# An antibody Fv against a dodecin family protein

The target was a dodecin family protein from Actinomycetota: MRYAEIRLVSGDVHAVEGTLEEVEKGLSDAARSGQARLAWFKEHDTGDQIGINPAHVAVLRASETSD

The starting Fv, numbered sequentially along each chain, was: VH: EVQLVESGGGLVQPGGSLRLSCAASGFTFSDYEMHWVRQAPGKGLEWVASIYPETGRTYYADSVKGRFTISADTSKNTAYLQMNSLRAEDTAVYYCARLILYRPGYPEAALDYWGQGTLVTVSS VL: DIQMTQSPSSLSASVGDRVTITCRASQSIYDFLAWYQQKPGKAPKLLIYSASTLYSGVPSRFSGSRSGTDFTLTISSLQPEDFATYYCQQSSKTPWTFGQGTKVEIK

Backbone model:
């Protein structure tokens, strides 16, 4: 499993566990559930749960371990 | 079916080292986080460390940081816990456990399968 | 670190009783709370995750609920096989932490 970078409209960037496709699906599913619903991810650097408001996402970018 | 088997426990002197193994079968090993949880005799559960084998990302309890190293070998379906600079307070049964399959975007995090444990005794 | 405080530490109950065990988090953990059952000499078994989701194969007499940072495990009608020690665990922030356990004994 790779991780993705989520850049918010605020400019904040979060690295979360998941492939680009899986993270995009999580954001889309949360967006369909309602405006206040968060998409929950495991933050790559800390292992903590992080809730992302899909409406605040500006850029989604795949990231991989070096090779 | 799903099976986790710990090995490598034993008696060791303070300051010594042991390597624990957790052999996994019955599931796609690289898809699941692997965790070590310990239980001192007559005491409660203490989370020790975790690894996601696909990315190699690891996390540790403060009580073991710098002394313990979790690793995984996906070709052998095995997780390891290298324990260095052992102390009497590390005496415990060590369990390996599997995290429920993670779905990005959803808040699912719990240990659904556990091994039977291996005893580590740190004593002079 | 997030401290998980269970109460009671132990209780005595009879078969058929309704049993309630509580767990309080020192800060918000949202729904990232699991309950485990452990019998002497055995590994823990998962009962409930995400605060209220019953794990597959777990009897429906077990249930979980959340009110803010207070979490409750309920056994609606205690059975002989339910005498065990129960632990809560938060998975919101690393390091993951367990409550100290609640021993449920036969009265």
């Amino acid at each position: 499993m790779r991780y993705a970078e989520i850049r918010l409209v605020s400019g904040d960037v979060h690295a979360v566990e998941g492939t680009l496709e899986e993270v995009e699906k999580g954001l889309s599913d949360a967006a369909r559930s309602g405006q206040a619903r968060l998409a929950w991810f495991k933050e790559h650097d800390t292992g903590d749960q992080i809730g992302i408001n899909p409406a605040h996402v500006a850029v989604l970018r795949a990231s991989e371990t070096s090779d | 079916e799903v099976q986790l088997v710990e090995s490598g426990g034993g008696l060791v002197q303070p300051g010594g080292s042991l390597r624990l193994s957790c052999a996994a079968s019955g599931f796609t090993f690289s898809d699941y986080e692997m965790h070590w949880v310990r239980q001192a005799p007559g005491k409660g559960l203490e989370w020790v460390a975790s690894i996601y084998p696909e990315t190699g990302r690891t996390y540790y309890a403060d009580s073991v940081k710098g002394r313990f190293t979790i690793s995984a070998d996906t070709s052998k379906n095995t997780a390891y816990l290298q324990m260095n600079s052992l102390r009497a307070e590390d005496t415990a049964v060590y369990y390996c456990a599997r995290l429920i399959l993670y779905r990005p975007g959803y808040p699912e995090a719990a240990l659904d399968y556990w091994g039977q444990g291996t005893l580590v005794t740190v004593s002079s | 670190d997030i401290q998980m405080t269970q109460s009671p530490s132990s209780l005595s109950a009879s078969v058929g009783d309704r049993v309630t065990i509580t767990c309080r988090a020192s800060q918000s953990i949202y729904d990232f709370l699991a309950w485990y059952q452990q019998k002497p000499g055995k590994a823990p078994k998962l009962l409930i995750y995400s605060a209220s989701t019953l794990y597959s194969g777990v009897p429906s007499r077990f249930s979980g609920s959340r009110s803010g940072t207070d979490f409750t495990l309920t056994i609606s009608s205690l059975q002989p096989e339910d005498f065990a020690t129960y632990y809560c665990q938060q998975s919101s922030k690393t390091p993951w932490t367990f409550g100290q356990g609640t021993k449920v004994e036969i009265k």

All structures and binding outcomes described here were predicted by computation, not measured.

## Light-chain loops beside target Trp40 and Gln49

The first candidate combined three light-chain mutations: phenylalanine 32 to leucine, serine 92 to glycine and lysine 93 to leucine. Phe32 had rested against target Trp40 and Gln49, Ser92 had shared a backbone hydrogen bond with Gln49, and Lys93 had touched target Asp48. The variant was predicted to bind less strongly than the starting design, which remained the incumbent. These contacts survived, although heavy-chain Glu54 lost its salt bridge to target Arg2. No single mutation could be blamed.

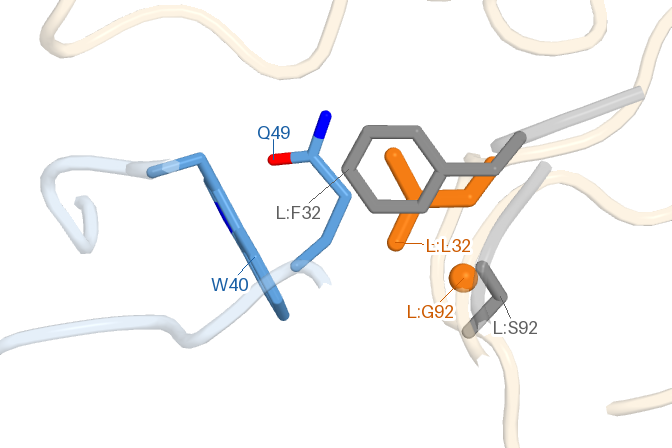
Light-chain phenylalanine 32 to leucine and serine 92 to glycine near target Trp40 and Gln49, with old side chains gray, new ones orange and target residues blue. Throughout, dashed lines are the polar contacts of just the one model drawn; the text follows the consensus of the predictions, so the two can differ.

Next came light-chain serine 92 to leucine alone, in CDR-L3, where the backbone bonded to target Gln49. The prediction was a gain in affinity, and this became the incumbent. Leucine kept the bond and also lay against Gln49, probably burying more surface. Heavy-chain Arg57 also gained a salt bridge to target Glu17.

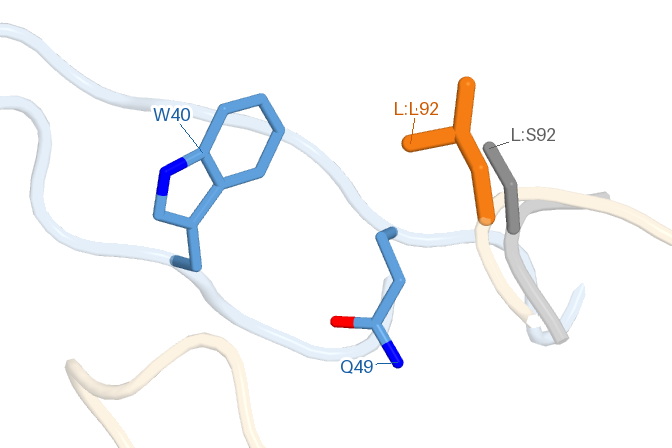
Light-chain serine 92 to leucine, with target Trp40 and Gln49.

Light-chain lysine 93 to glutamate reversed the charge of a residue touching target Asp48. It was computed to be favorable for binding and was carried forward. Glu93 made no lasting target contact, while heavy-chain Arg57 rearranged its hydrogen bonds. The contacts did not clearly explain the gain.

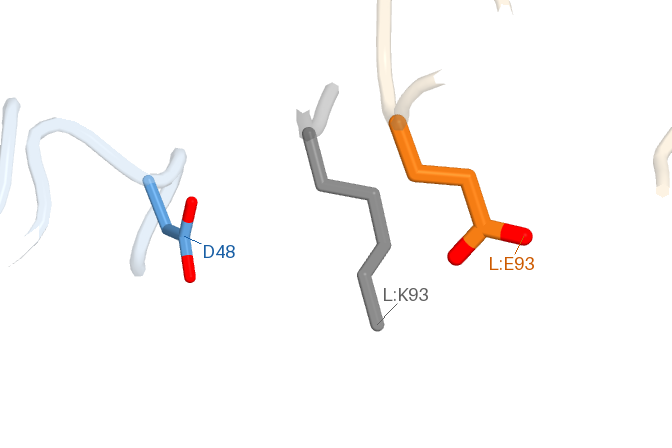
Light-chain lysine 93 to glutamate, with target Asp48.

## CDR-H2 and the flanks of CDR-H3

Heavy-chain tyrosine 52 to lysine replaced a CDR-H2 ring that only grazed target Met1. It yielded a binder expected to grip less firmly than the incumbent. Lys52 formed a salt bridge with target Glu17 but also approached target Lys42, whose like charge may have outweighed the benefit.

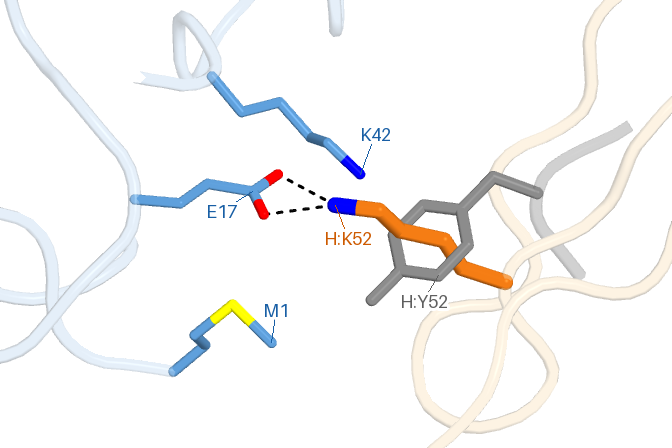
Heavy-chain tyrosine 52 to lysine, with target Met1, Glu17 and Lys42.

Heavy-chain leucine 101 to proline altered a CDR-H3 residue with no persistent target contact. This variant seemed, in the model, to bind less strongly than the incumbent. Proline made no contact either, and light-chain Ser91 lost its backbone hydrogen bond to target Gln49. The ring may have constrained the loop unhelpfully.

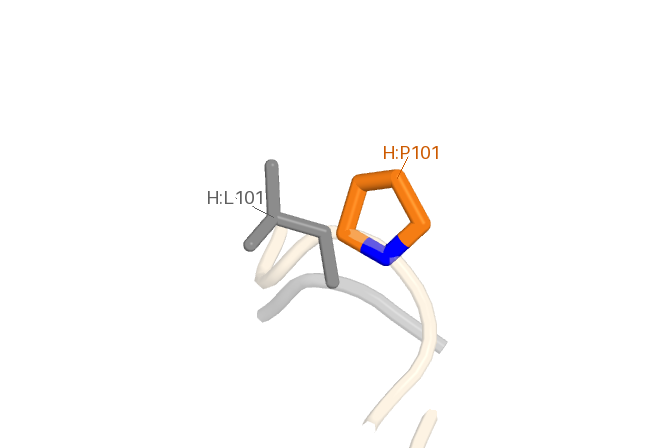
Heavy-chain leucine 101 to proline, with no target residue near enough to draw.

The next candidate joined heavy-chain tyrosine 52 to lysine and glutamate 108 to threonine with light-chain serine 91 to glycine. Tyr52 had brushed target Met1, Glu108 had lacked a regular partner, and the Ser91 backbone had bonded to target Gln49. The forecast was a gain in affinity, and all three entered the incumbent.

The pose shifted. The Thr108 backbone now bonded to Gln49, while Lys52 and Gly91 had no stable contacts. Light-chain Asp31 gained a salt bridge to target Arg37, heavy-chain Glu33 lost one to target Lys42, and heavy-chain Arg103 approached the like-charged target Lys25. Lys52 evidently behaved differently in this setting, but this comparison could not apportion credit.

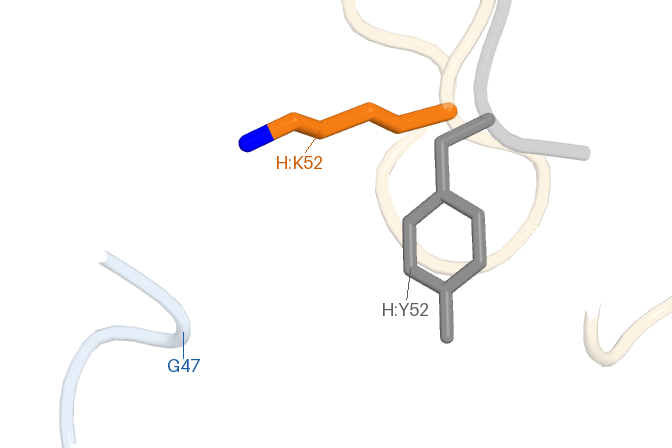
Heavy-chain tyrosine 52 to lysine near target Gly47, with the old binder laid onto the new pose.

## CDR-H3 along the target strands

Heavy-chain proline 107 to methionine changed a residue lying against target Trp40. It was predicted to be strongly unfavorable for binding. Methionine still touched Trp40, but the pose moved and heavy-chain Thr108 lost its bond to target Gln49. Proline's rigidity had probably helped shape the loop.

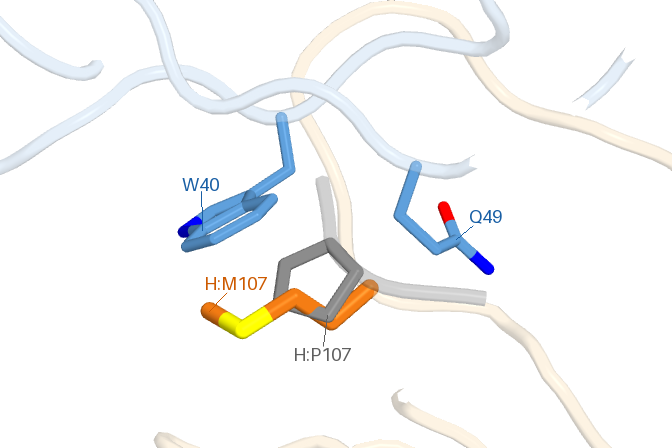
Heavy-chain proline 107 to methionine, with target Trp40 and Gln49.

Heavy-chain tyrosine 102 to phenylalanine removed a hydroxyl that bonded to the backbone of target Glu17 and Lys42; the ring had touched both, as well as Phe41. The resulting binder was expected to grip far less firmly than the incumbent. Phenylalanine contacted target Phe41, Lys42 and Gln49 but made neither hydrogen bond, suggesting that the hydroxyl was an anchor.

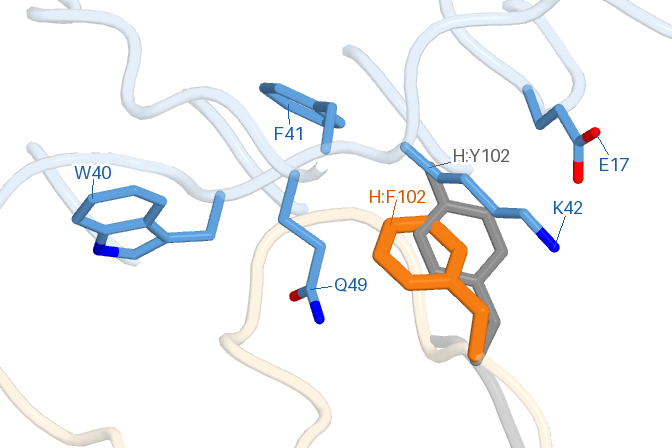
Heavy-chain tyrosine 102 to phenylalanine, with target Glu17, Trp40, Phe41, Lys42 and Gln49.

## CDR-L1 near target Leu38

Light-chain tyrosine 30 to aspartate replaced a ring nestled against target Leu38 and Trp40. The variant appeared in the prediction to bind about as strongly as the incumbent, which stayed in place. Asp30 touched target Arg37 and Trp40 and formed hydrogen bonds to Trp40 and the Leu38 backbone. Polar contacts apparently compensated for the lost ring.

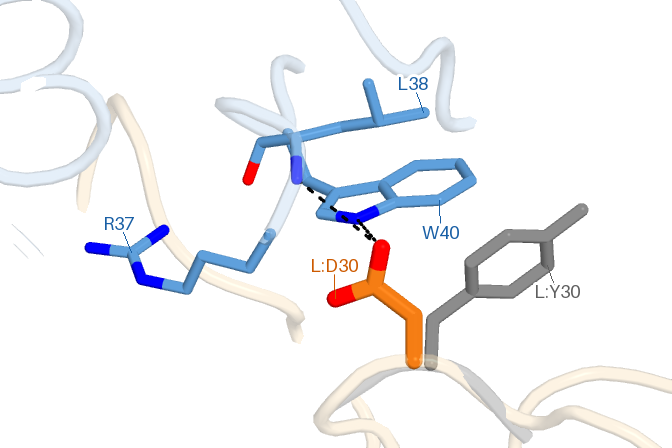
Light-chain tyrosine 30 to aspartate, with target Arg37, Leu38 and Trp40.

Light-chain tyrosine 30 to histidine put a smaller ring in place of the one touching those same two target residues. The computed verdict was no real difference in affinity, and tyrosine stayed. Histidine kept only the Trp40 contact, so packing against Leu38 seemed dispensable.

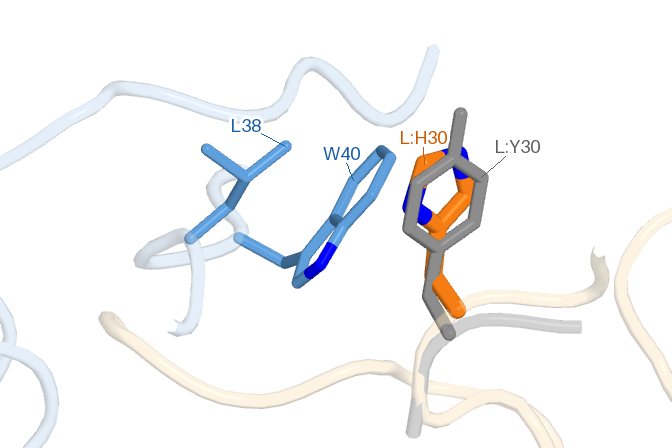
Light-chain tyrosine 30 to histidine, with target Leu38 and Trp40.

## CDR-H3 and its neighbors

Heavy-chain threonine 108 to glutamate restored the original residue where the backbone now bonded to target Gln49. The reversion was modelled as unfavorable for binding. Glutamate lost that bond and found no other partner. This isolated threonine as a contributor to the incumbent, perhaps because a short, neutral side chain let the backbone approach Gln49.

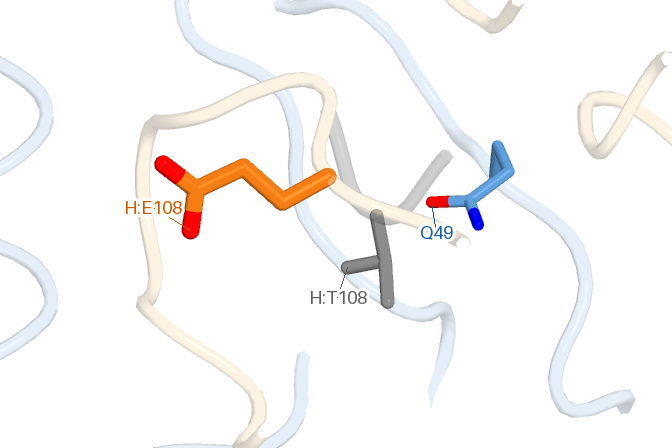
Heavy-chain threonine 108 to glutamate, with target Gln49.

Heavy-chain tyrosine 102 to aspartate replaced the residue spanning target Glu17, Phe41 and Lys42. It yielded a binder predicted to hold far less firmly than the incumbent. Aspartate kept no lasting contact, and the pose shifted. Together with the phenylalanine result, this implied that the site needed a hydroxyl held at the reach of a ring.

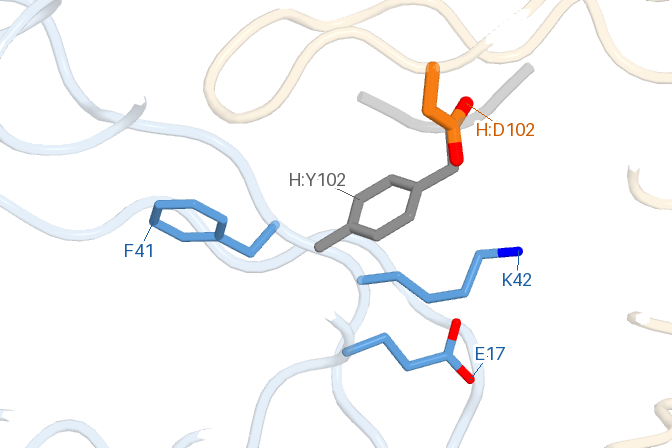
Heavy-chain tyrosine 102 to aspartate, with target Glu17, Phe41 and Lys42.

Heavy-chain proline 104 to serine and glycine 105 to alanine came with light-chain phenylalanine 32 to valine. Pro104 had fitted against target Glu22, Val23 and Phe41, Gly105 had paired backbones with target Trp40, and Phe32 had touched Trp40 and Gln49. The variant looked, by prediction, to bind far less strongly than the incumbent. No reliable pose emerged. Lost packing or crowding at position 105 could have been responsible.

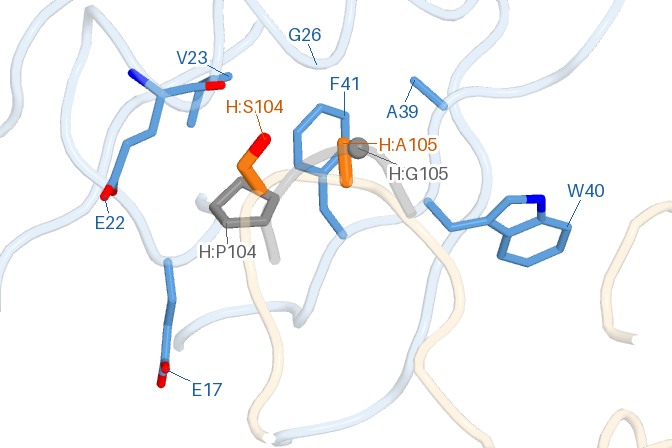
Heavy-chain proline 104 to serine and glycine 105 to alanine, laid onto the earlier pose near target Glu22, Val23, Trp40 and Phe41.

Another candidate changed heavy-chain glycine 105 to asparagine, tyrosine 106 to tryptophan and proline 107 to alanine. Gly105 and Tyr106 had made backbone hydrogen bonds with target Trp40, Tyr106 had also bonded to target Asp29, and Pro107 had leaned on Trp40. The predicted result was a large loss in affinity. The model could not place the binder with confidence; the combined changes may have disrupted the backbone pairing.

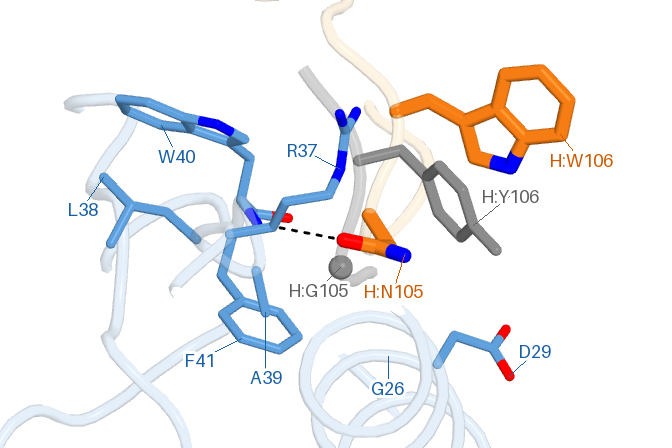
Heavy-chain glycine 105 to asparagine and tyrosine 106 to tryptophan, with target Asp29, Trp40 and Phe41.

Heavy-chain tyrosine 102 to phenylalanine and glycine 105 to arginine were combined with light-chain serine 50 to aspartate. Tyr102 had bonded to the backbone of target Glu17 and Lys42, Gly105 to that of Trp40, and Ser50 had no consistent contact. The set was computed to be strongly unfavorable for binding, and its pose was uncertain. Phe102 alone had already been costly, so the other mutations could not be judged separately.

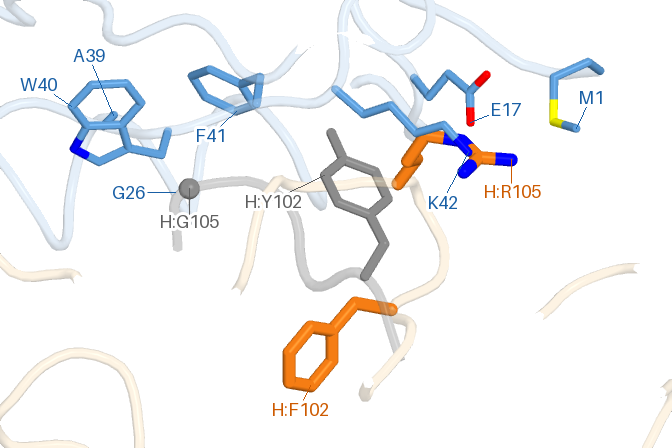
Heavy-chain glycine 105 to arginine and tyrosine 102 to phenylalanine, laid onto the earlier pose near target Glu17, Trp40, Phe41 and Lys42.

Heavy-chain proline 107 to asparagine put a polar residue in place of the ring against target Trp40. It gave a binder expected to grip less firmly than the incumbent. Like methionine, asparagine kept the Trp40 contact while heavy-chain Thr108 lost its bond to target Gln49, again suggesting a conformational role for proline.

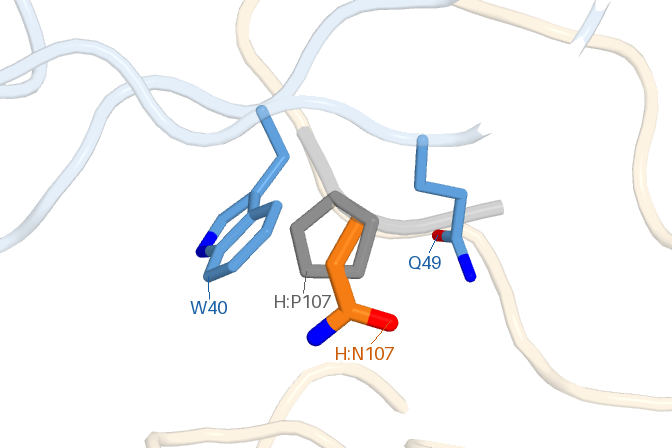
Heavy-chain proline 107 to asparagine, with target Trp40 and Gln49.

## The interface as a whole

The best design carried heavy-chain Lys52 and Thr108 with light-chain Gly91, Leu92 and Glu93. It had a confidently modelled interface and was predicted to bind far better than the starting design.

Its sequence was: VH: EVQLVESGGGLVQPGGSLRLSCAASGFTFSDYEMHWVRQAPGKGLEWVASIKPETGRTYYADSVKGRFTISADTSKNTAYLQMNSLRAEDTAVYYCARLILYRPGYPTAALDYWGQGTLVTVSS VL: DIQMTQSPSSLSASVGDRVTITCRASQSIYDFLAWYQQKPGKAPKLLIYSASTLYSGVPSRFSGSRSGTDFTLTISSLQPEDFATYYCQQGLETPWTFGQGTKVEIK

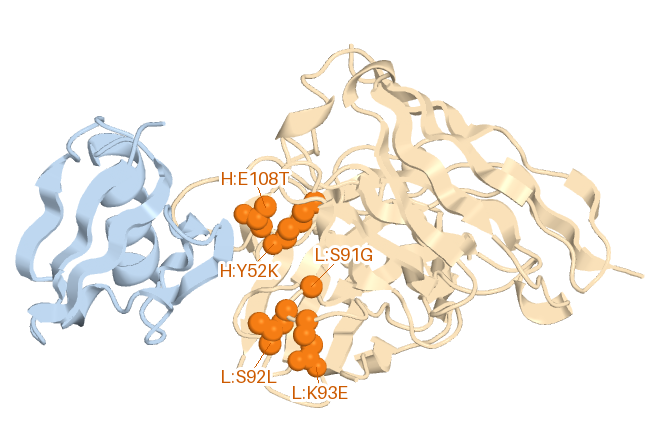
The final complex, with the target pale blue, the binder pale orange and side chains that differ from the start as orange spheres.

The predictions favored a CDR-H3 fitted closely to the target strand bearing Trp40, Phe41 and Lys42. In the heavy chain, they favored tyrosine at 102 for its hydrogen bonds to the target backbone, rigid proline at 107, and threonine over glutamate at 108, beside target Gln49. Heavy-chain Pro104, Gly105 and Tyr106 supplied packing and backbone pairing and appeared worth keeping, though they were changed only in combinations.

In the light chain, Phe32 covered target Trp40 and Gln49, Asp31 paired with target Arg37, and position 30 accepted tyrosine, histidine or aspartate. Leucine at 92 and glutamate at 93 were favored when introduced, although neither was a principal contact in the final pose. The predictions argued against removing the heavy-chain Tyr102 hydroxyl, replacing Pro107, inserting proline at heavy-chain 101, or altering several central CDR-H3 residues at once.